# A helical minibinder for the Ig-like domain of human protein turtle homolog B

Target sequence: PTFTETPPQYIEAKEGGSITMTCTAFGNPKPIVTWLKEGTLLGASGKYQVSDGSLTVTSVSREDRGAYTCRAYSIQGEAVHTTHLLVQ

Starting design, a minibinder of 92 residues: LFAELIEMIREMLRQRIRRFPDPEMRAFAEQILEQFLEQLEEEAERRRGGGELSPEDIRELREEFLGLIRRVLREEPELYEAFERVLEEVLA

Computed backbone of the complex, before any changes:
């Protein structure tokens, strides 16, 4: 699979705000997209909203800064993209 | 029919996922399950092409999709094991 949309290498969010990062993957069959923060898989929770290749980080704090990685998987292969979240 | 196999996989995996104590892991697992089944159904339809899947087709789908989920869940061995057991049983 390939990414047709990815976040920039660096993205900024204000403390207390929310930020949405989007990875759009293209492939046949349609790829599985996962999000990780520094190697840890992310699921939907109060902190994270995960939908259609998008990850939203809510109530951003200094603890949320760091590397966020999206991965796309299919039986044809995989693709990876990493974005660094900077917190003001 | 293959649609029935997909529904068996969905139900059996949901039962195993329900046992996970961590709600974030359960939400992640449910999301992966649905994307996984969508991919499996799409590939099976491509191979079927209007006919029926042979036993060889089913074996190949099982092996390819076990490989896929192993890559997706390489850092979640307990969840991978659940997928592995269900796929081996249903797509035997």
């Amino acid at each position: 699979p390939t990414f047709t949309e990815t976040p920039p290498q660096y993205i900024e969010a204000k403390e207390g705000g929310s930020i949405t990062m989007t990875c759009t993957a293209f492939g046949n069959p349609k790829p599985i997209v996962t999000w990780l923060k520094e190697g840890t898989l992310l699921g939907a929770s109060g902190k994270y909203q995960v939908s259609d290749g998008s990850l939203t980080v809510t109530s951003v704090s200094r603890e949320d800064r760091g590397a966020y990685t999206c991965r796309a998987y299919s039986i044809q292969g995989e693709a990876v993209h990493t974005t660094h979240l900077l917190v003001q | 029919l293959f649609a029935e196999l997909i529904e068996m996989i969905r139900e059996m995996l949901r039962q195993r996922i329900r046992r996970f104590p961590d709600p974030e892991m359960r939400a992640f697992a449910e999301q992966i399950l649905e994307q996984f089944l969508e991919q499996l159904e799409e590939e099976a339809e491509r191979r079927r092409g209007g006919g029926e899947l042979s036993p060889e087709d089913i074996r190949e789908l099982r092996e390819e999709f076990l490989g896929l989920i192993r890559r997706v869940l390489r850092e979640e061995p307990e969840l991978y094991e659940a997928f592995e057991r269900v796929l081996e049983e249903v797509l035997a």

The site spanned the target's N28–T34 stretch, its L41–S45 loop, V50, and the hairpin running from R71 through Y73, S74 and I75 to E78. Binder helix 2 lay along the first three and reached I75, while helix 3 and the following loop covered the hairpin. Binding was never measured, and all structures and outcomes here came from a predictive model. Each mutant carried one binder substitution and was compared with the current lead.

## Helix 3 and the hairpin

The binder was changed by L68I, and the predicted result was a large impairment of binding. In helix 3, leucine had rested against target Y73, S74 and I75. Isoleucine, which branches closer to the backbone, kept the latter two but lost Y73. A new salt bridge from binder E75 to target R71 evidently did not compensate.

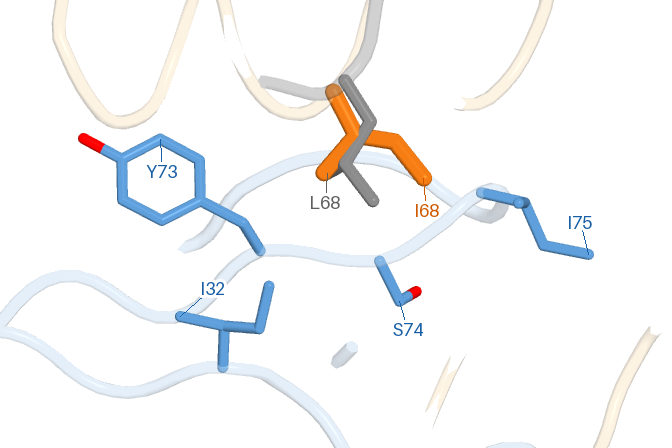
L68I beside target I32, Y73, S74 and I75, with the old side chain in gray, the new one in orange and target residues in blue. Dashes in these pictures mark polar contacts in a single prediction; the text follows the consensus of the predictions, so the two can differ.

For F65Y, the computed binding call was an improvement, and this mutant became the current lead. Both rings leaned on target I75 from helix 3, and a salt bridge appeared elsewhere, between binder E38 and target K30. The hydroxyl may have suited a partly exposed position, though it had no identified partner.

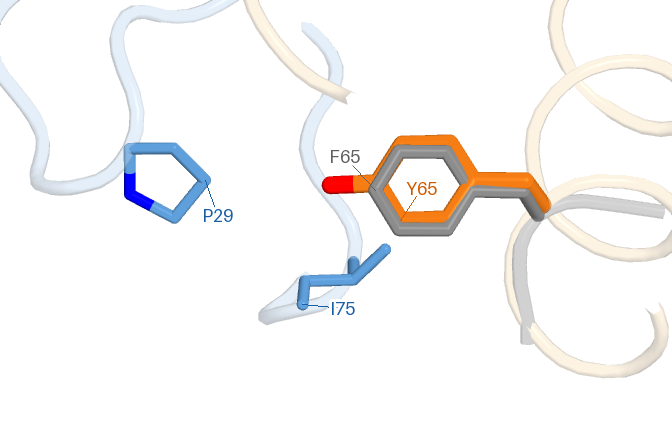
F65Y with target P29 and I75.

## Helix 2 along the target's K30–T34 stretch and D52

After E34R, predicted affinity was about the same, and the lead was unchanged. The glutamate had no stable partner, whereas arginine formed a salt bridge with target D52. Binder F28 and Q31 lost their packing against target T34 and V50, respectively, possibly offsetting the new bridge.

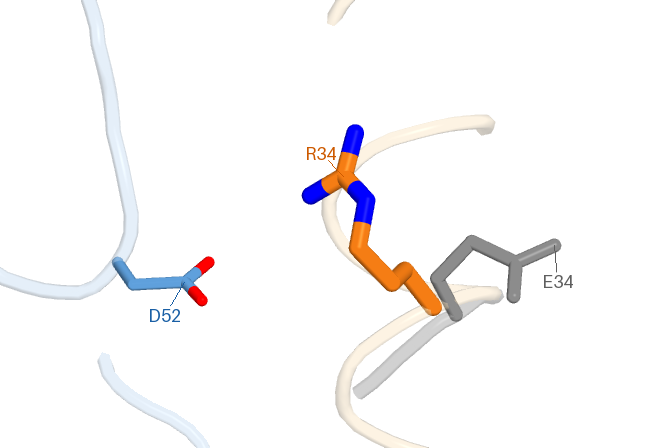
E34R with target D52.

E38D was binding-neutral in the model and was not kept. The shorter acid gave up the salt bridge to target K30 and found no replacement, suggesting that this bridge contributed little.

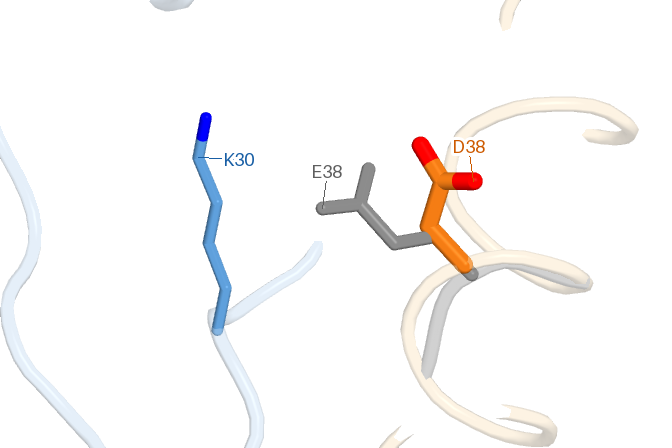
E38D with target K30.

The modelled grip of the I32Y mutant loosened sharply. Binder I32 had only grazed target I32 and T34. Tyrosine pressed against target I32, while binder L68 came away from target I75. The bulky ring probably disturbed the seating of the helices.

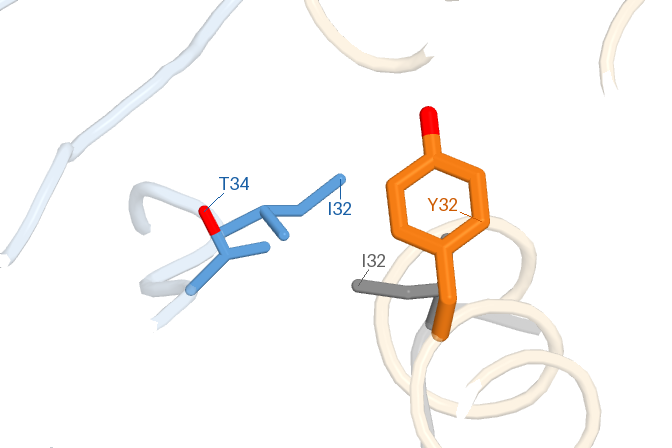
Binder I32Y with target I32 and T34.

Model output for E38P showed impaired binding. The salt bridge to target K30 disappeared, as did the hydrogen bond from binder E42 to the K30 backbone. Since aspartate had lost the bridge harmlessly, distortion of helix 2 by proline was the likelier cause.

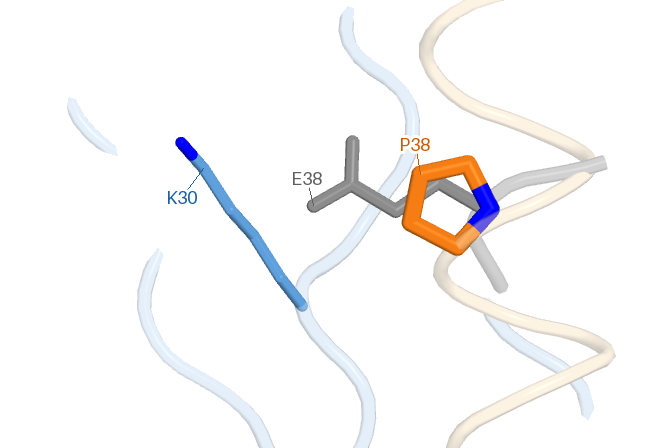
E38P with target K30.

Changing the binder by E38N had no net effect on predicted binding, so the glutamate stayed. Asparagine removed the charge and held no lasting target contact, again suggesting that pairing with target K30 was dispensable.

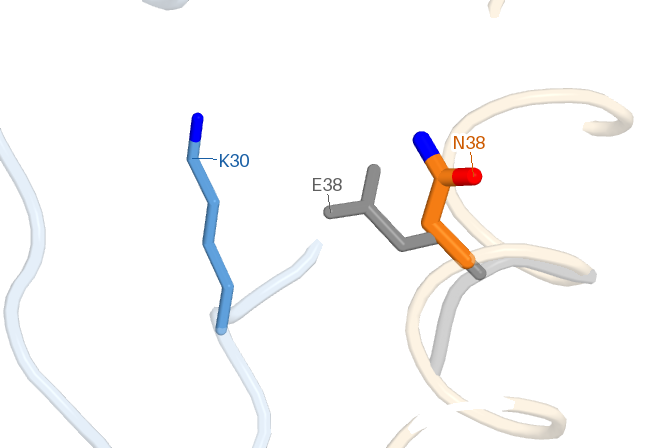
E38N with target K30.

For E42Q, the computed call was unchanged binding, and the lead stood. Glutamine preserved the hydrogen bond to the backbone of target K30. An amide of the same length apparently served as well as the acid.

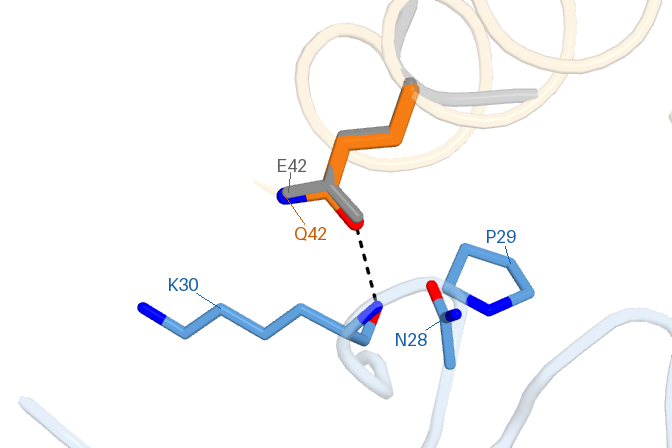
E42Q with target N28, P29 and K30.

## The hairpin from E78 to I75

After R71L in binder helix 3, expected affinity was about the same, and arginine was retained. It had packed against target Y73, hydrogen-bonded to the S74 backbone and paired with E78. Leucine kept only the Y73 contact, and binder L68 lost target I75. New contacts may have compensated: binder R74 hydrogen-bonded to target Y73, and binder E75 met target L41.

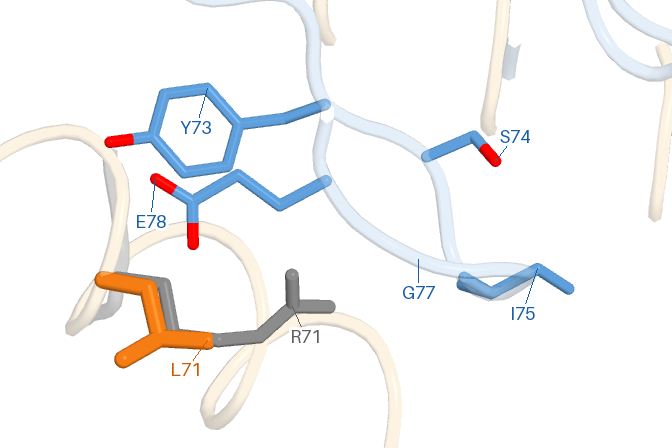
Binder R71L with target Y73, S74, I75, G77 and E78.

Y65R was a large predicted loss for binding. Tyrosine had covered target I75, but with arginine the model could not place the binder reliably. A flexible, charged side chain was presumably a poor substitute for a ring against this hydrophobic residue.

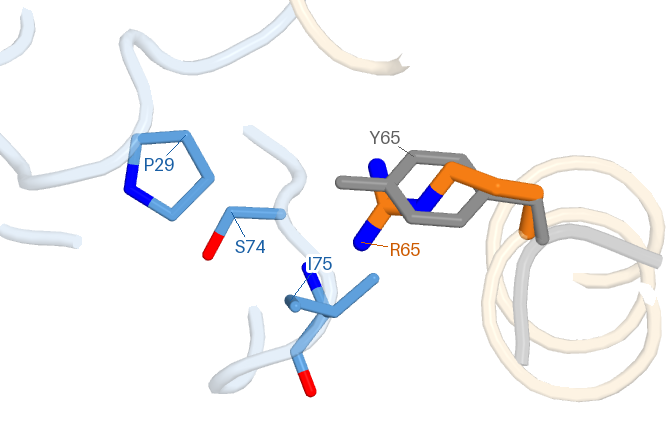
Y65R, laid onto the lead's pose, with target P29, S74 and I75.

## Helix 2 facing V50 and K30

The predicted grip of the Q31V mutant loosened greatly. Glutamine had packed against target V50 and hydrogen-bonded to its backbone. Valine made no persistent contact, and binder F28 lost target T34. A nonpolar side chain branched at its first carbon may have suited neither the helix nor this edge of the site.

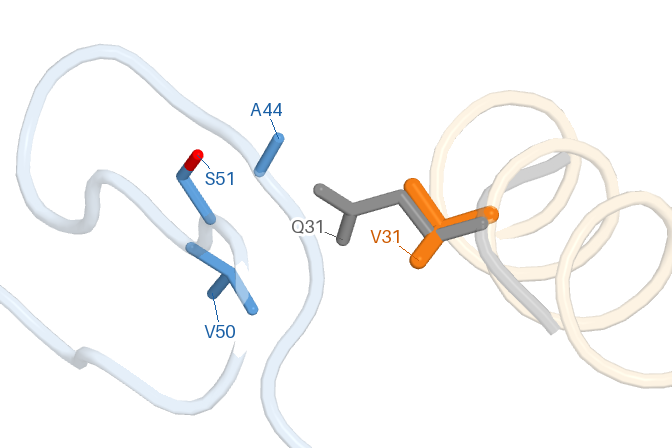
Q31V with target A44, V50 and S51.

Model output for E38S showed essentially unaltered binding, and it was not adopted. Serine, like aspartate and asparagine, left target K30 unpaired at no apparent cost.

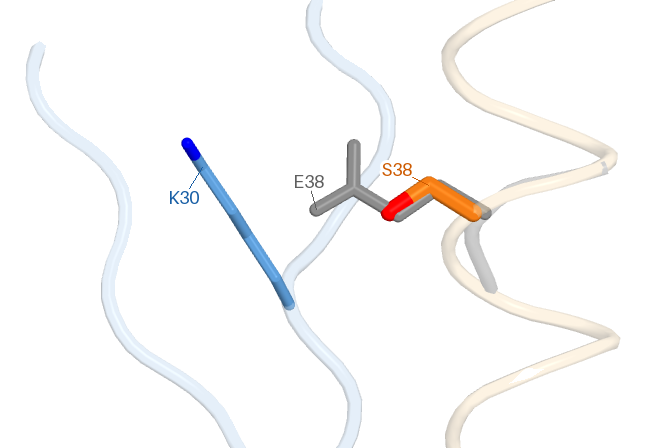
E38S with target K30.

The binder was changed by Q31N, and predicted binding was enhanced, making this the current lead. Asparagine also gave up both interactions with target V50 and merely brushed target V33. Losing V50 therefore could not alone account for the valine result. A short polar side chain may have fitted better, but the contacts did not explain the gain.

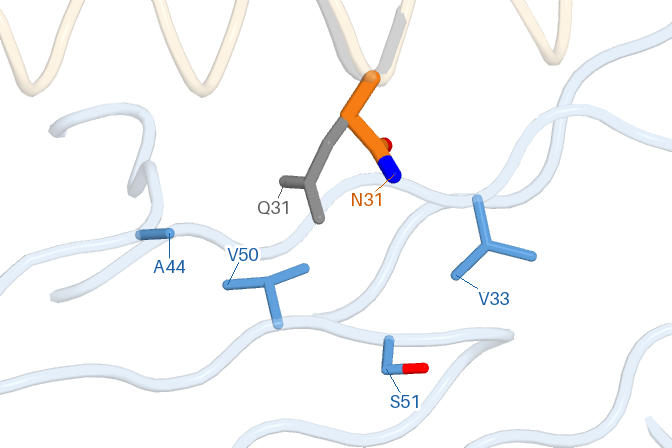
Q31N with target V33, A44, V50 and S51.

## The rim around G39 and A44

For E75Q, in the loop after helix 3, the computed call was no real change, and the lead stood. A salt bridge to target R71 was exchanged for a hydrogen bond to the backbone of target G39. This flexible position seemed to accept either polar partner.

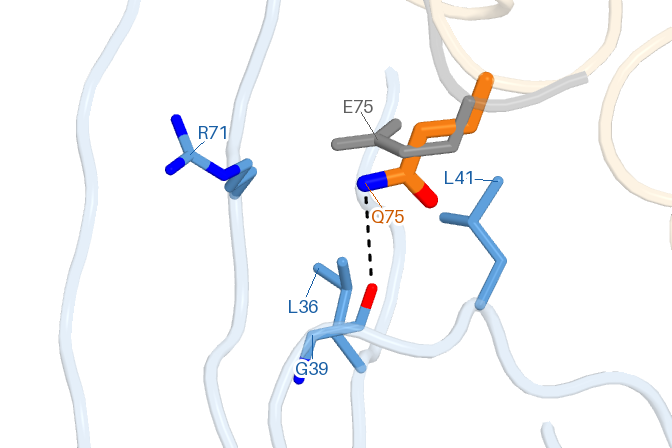
E75Q with target L36, G39, L41 and R71.

After A27S in helix 2, predicted affinity was about the same, so alanine remained. Serine kept the packing against target A44 and added a hydrogen bond to its backbone. That bond may only have repaid the cost of taking the hydroxyl out of water.

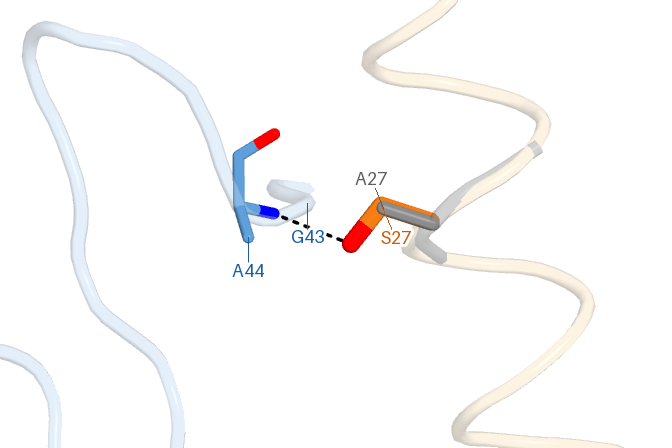
A27S with target G43 and A44.

## The helices around I75, T34 and P29

E64P was a large loss for modelled binding. Either residue only skimmed target I75, yet binder E43 lost its packing on I75 and binder E38 its bridge to target K30. Proline lacks the backbone NH that a helix needs, and probably bent helix 3 next to Y65.

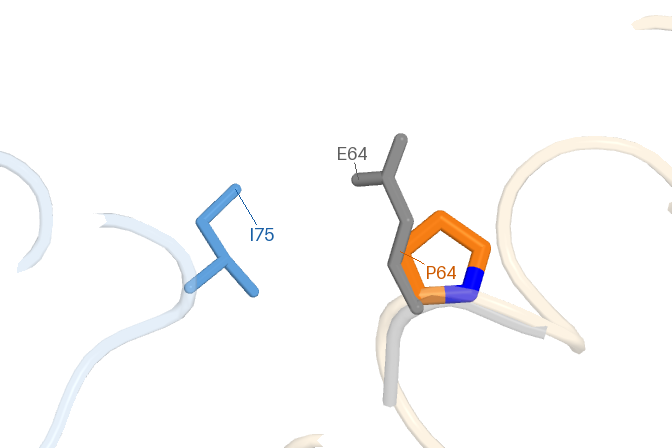
E64P with target I75.

The predicted grip of the I32V mutant tightened, and it became the current lead. Valine, in helix 2, kept a faint contact with target T34 and dropped the one with target I32. No new contact explained the gain, but together with the tyrosine result it suggested that space here was limited.

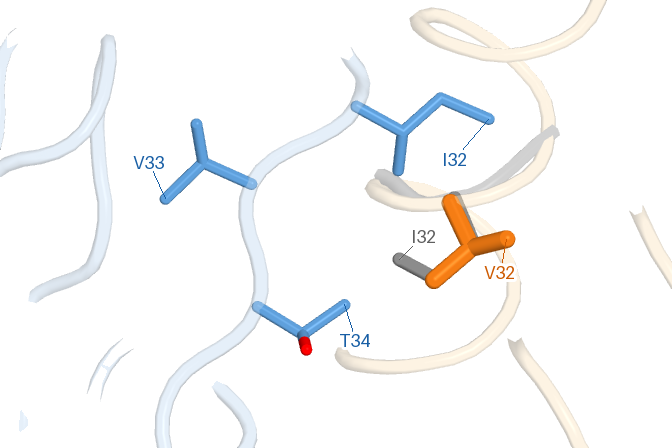
Binder I32V with target I32, V33 and T34.

Model output for E42Y showed impaired binding. In helix 2, the ring lay against target N28 and P29, but the glutamate's hydrogen bond to the K30 backbone was gone. Binder Q39 lost its packing on target S74 and its hydrogen bond to the I75 backbone, and the E38 salt bridge broke. The added packing apparently could not replace this polar network, whose K30 bond glutamine had preserved.

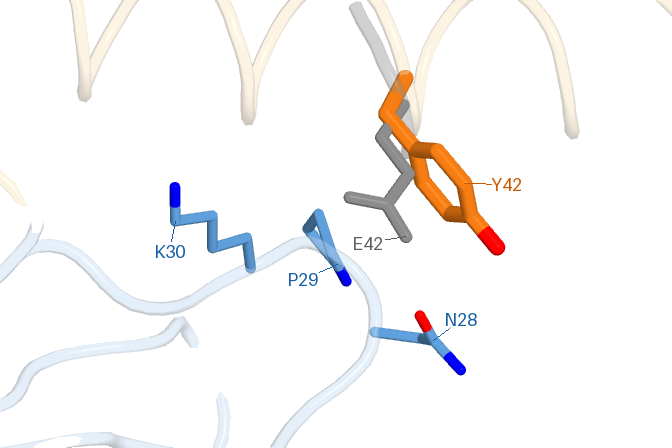
E42Y with target N28, P29 and K30.

The binder was changed by E43R, and the predicted result was severe impairment. The glutamate in helix 2 had packed against target I75, whereas the mutant had no dependable bound arrangement. Greater length or reversed charge could have been responsible, but no contacts were available to tell.

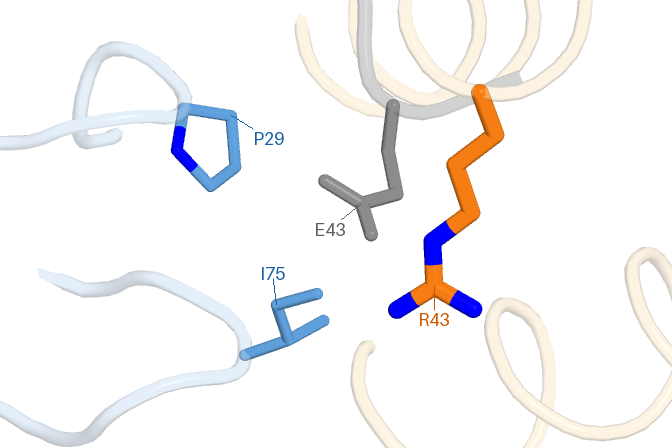
E43R, laid onto the lead's pose, with target P29 and I75.

## The interface as a whole

The best design was F65Y+Q31N+I32V. It was predicted to bind far better than the starting design, with a confidently modelled interface.

Final sequence: LFAELIEMIREMLRQRIRRFPDPEMRAFAENVLEQFLEQLEEEAERRRGGGELSPEDIRELREEYLGLIRRVLREEPELYEAFERVLEEVLA

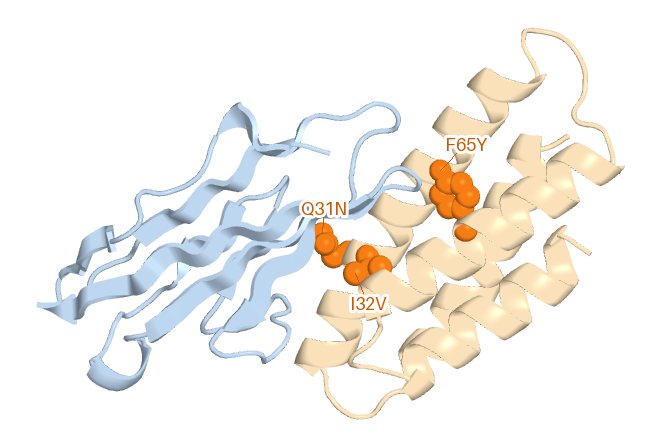
The whole final complex, with the target in pale blue, the binder in pale orange and the side chains that differ from the start as orange spheres.

The predictions favored close packing around target Y73–I75, with an aromatic ring at binder 65 (tyrosine over phenylalanine), leucine at 68 and glutamate at 43. They also favored glutamate or glutamine at 42, bonded to the target K30 backbone, and compact residues at 31 and 32: polar asparagine and nonpolar valine, respectively. Binder Q35 and Q39 bonded to the target backbone, while F28 and V72 supplied hydrophobic packing, but these four were never varied.

The peripheral salt bridges seemed to matter little to predicted binding, and binder positions 27, 34, 38, 71 and 75 each tolerated a change. The predictions argued against proline within the helices, tyrosine at 32 or 42, arginine at 43 or 65, valine at 31 and isoleucine at 68.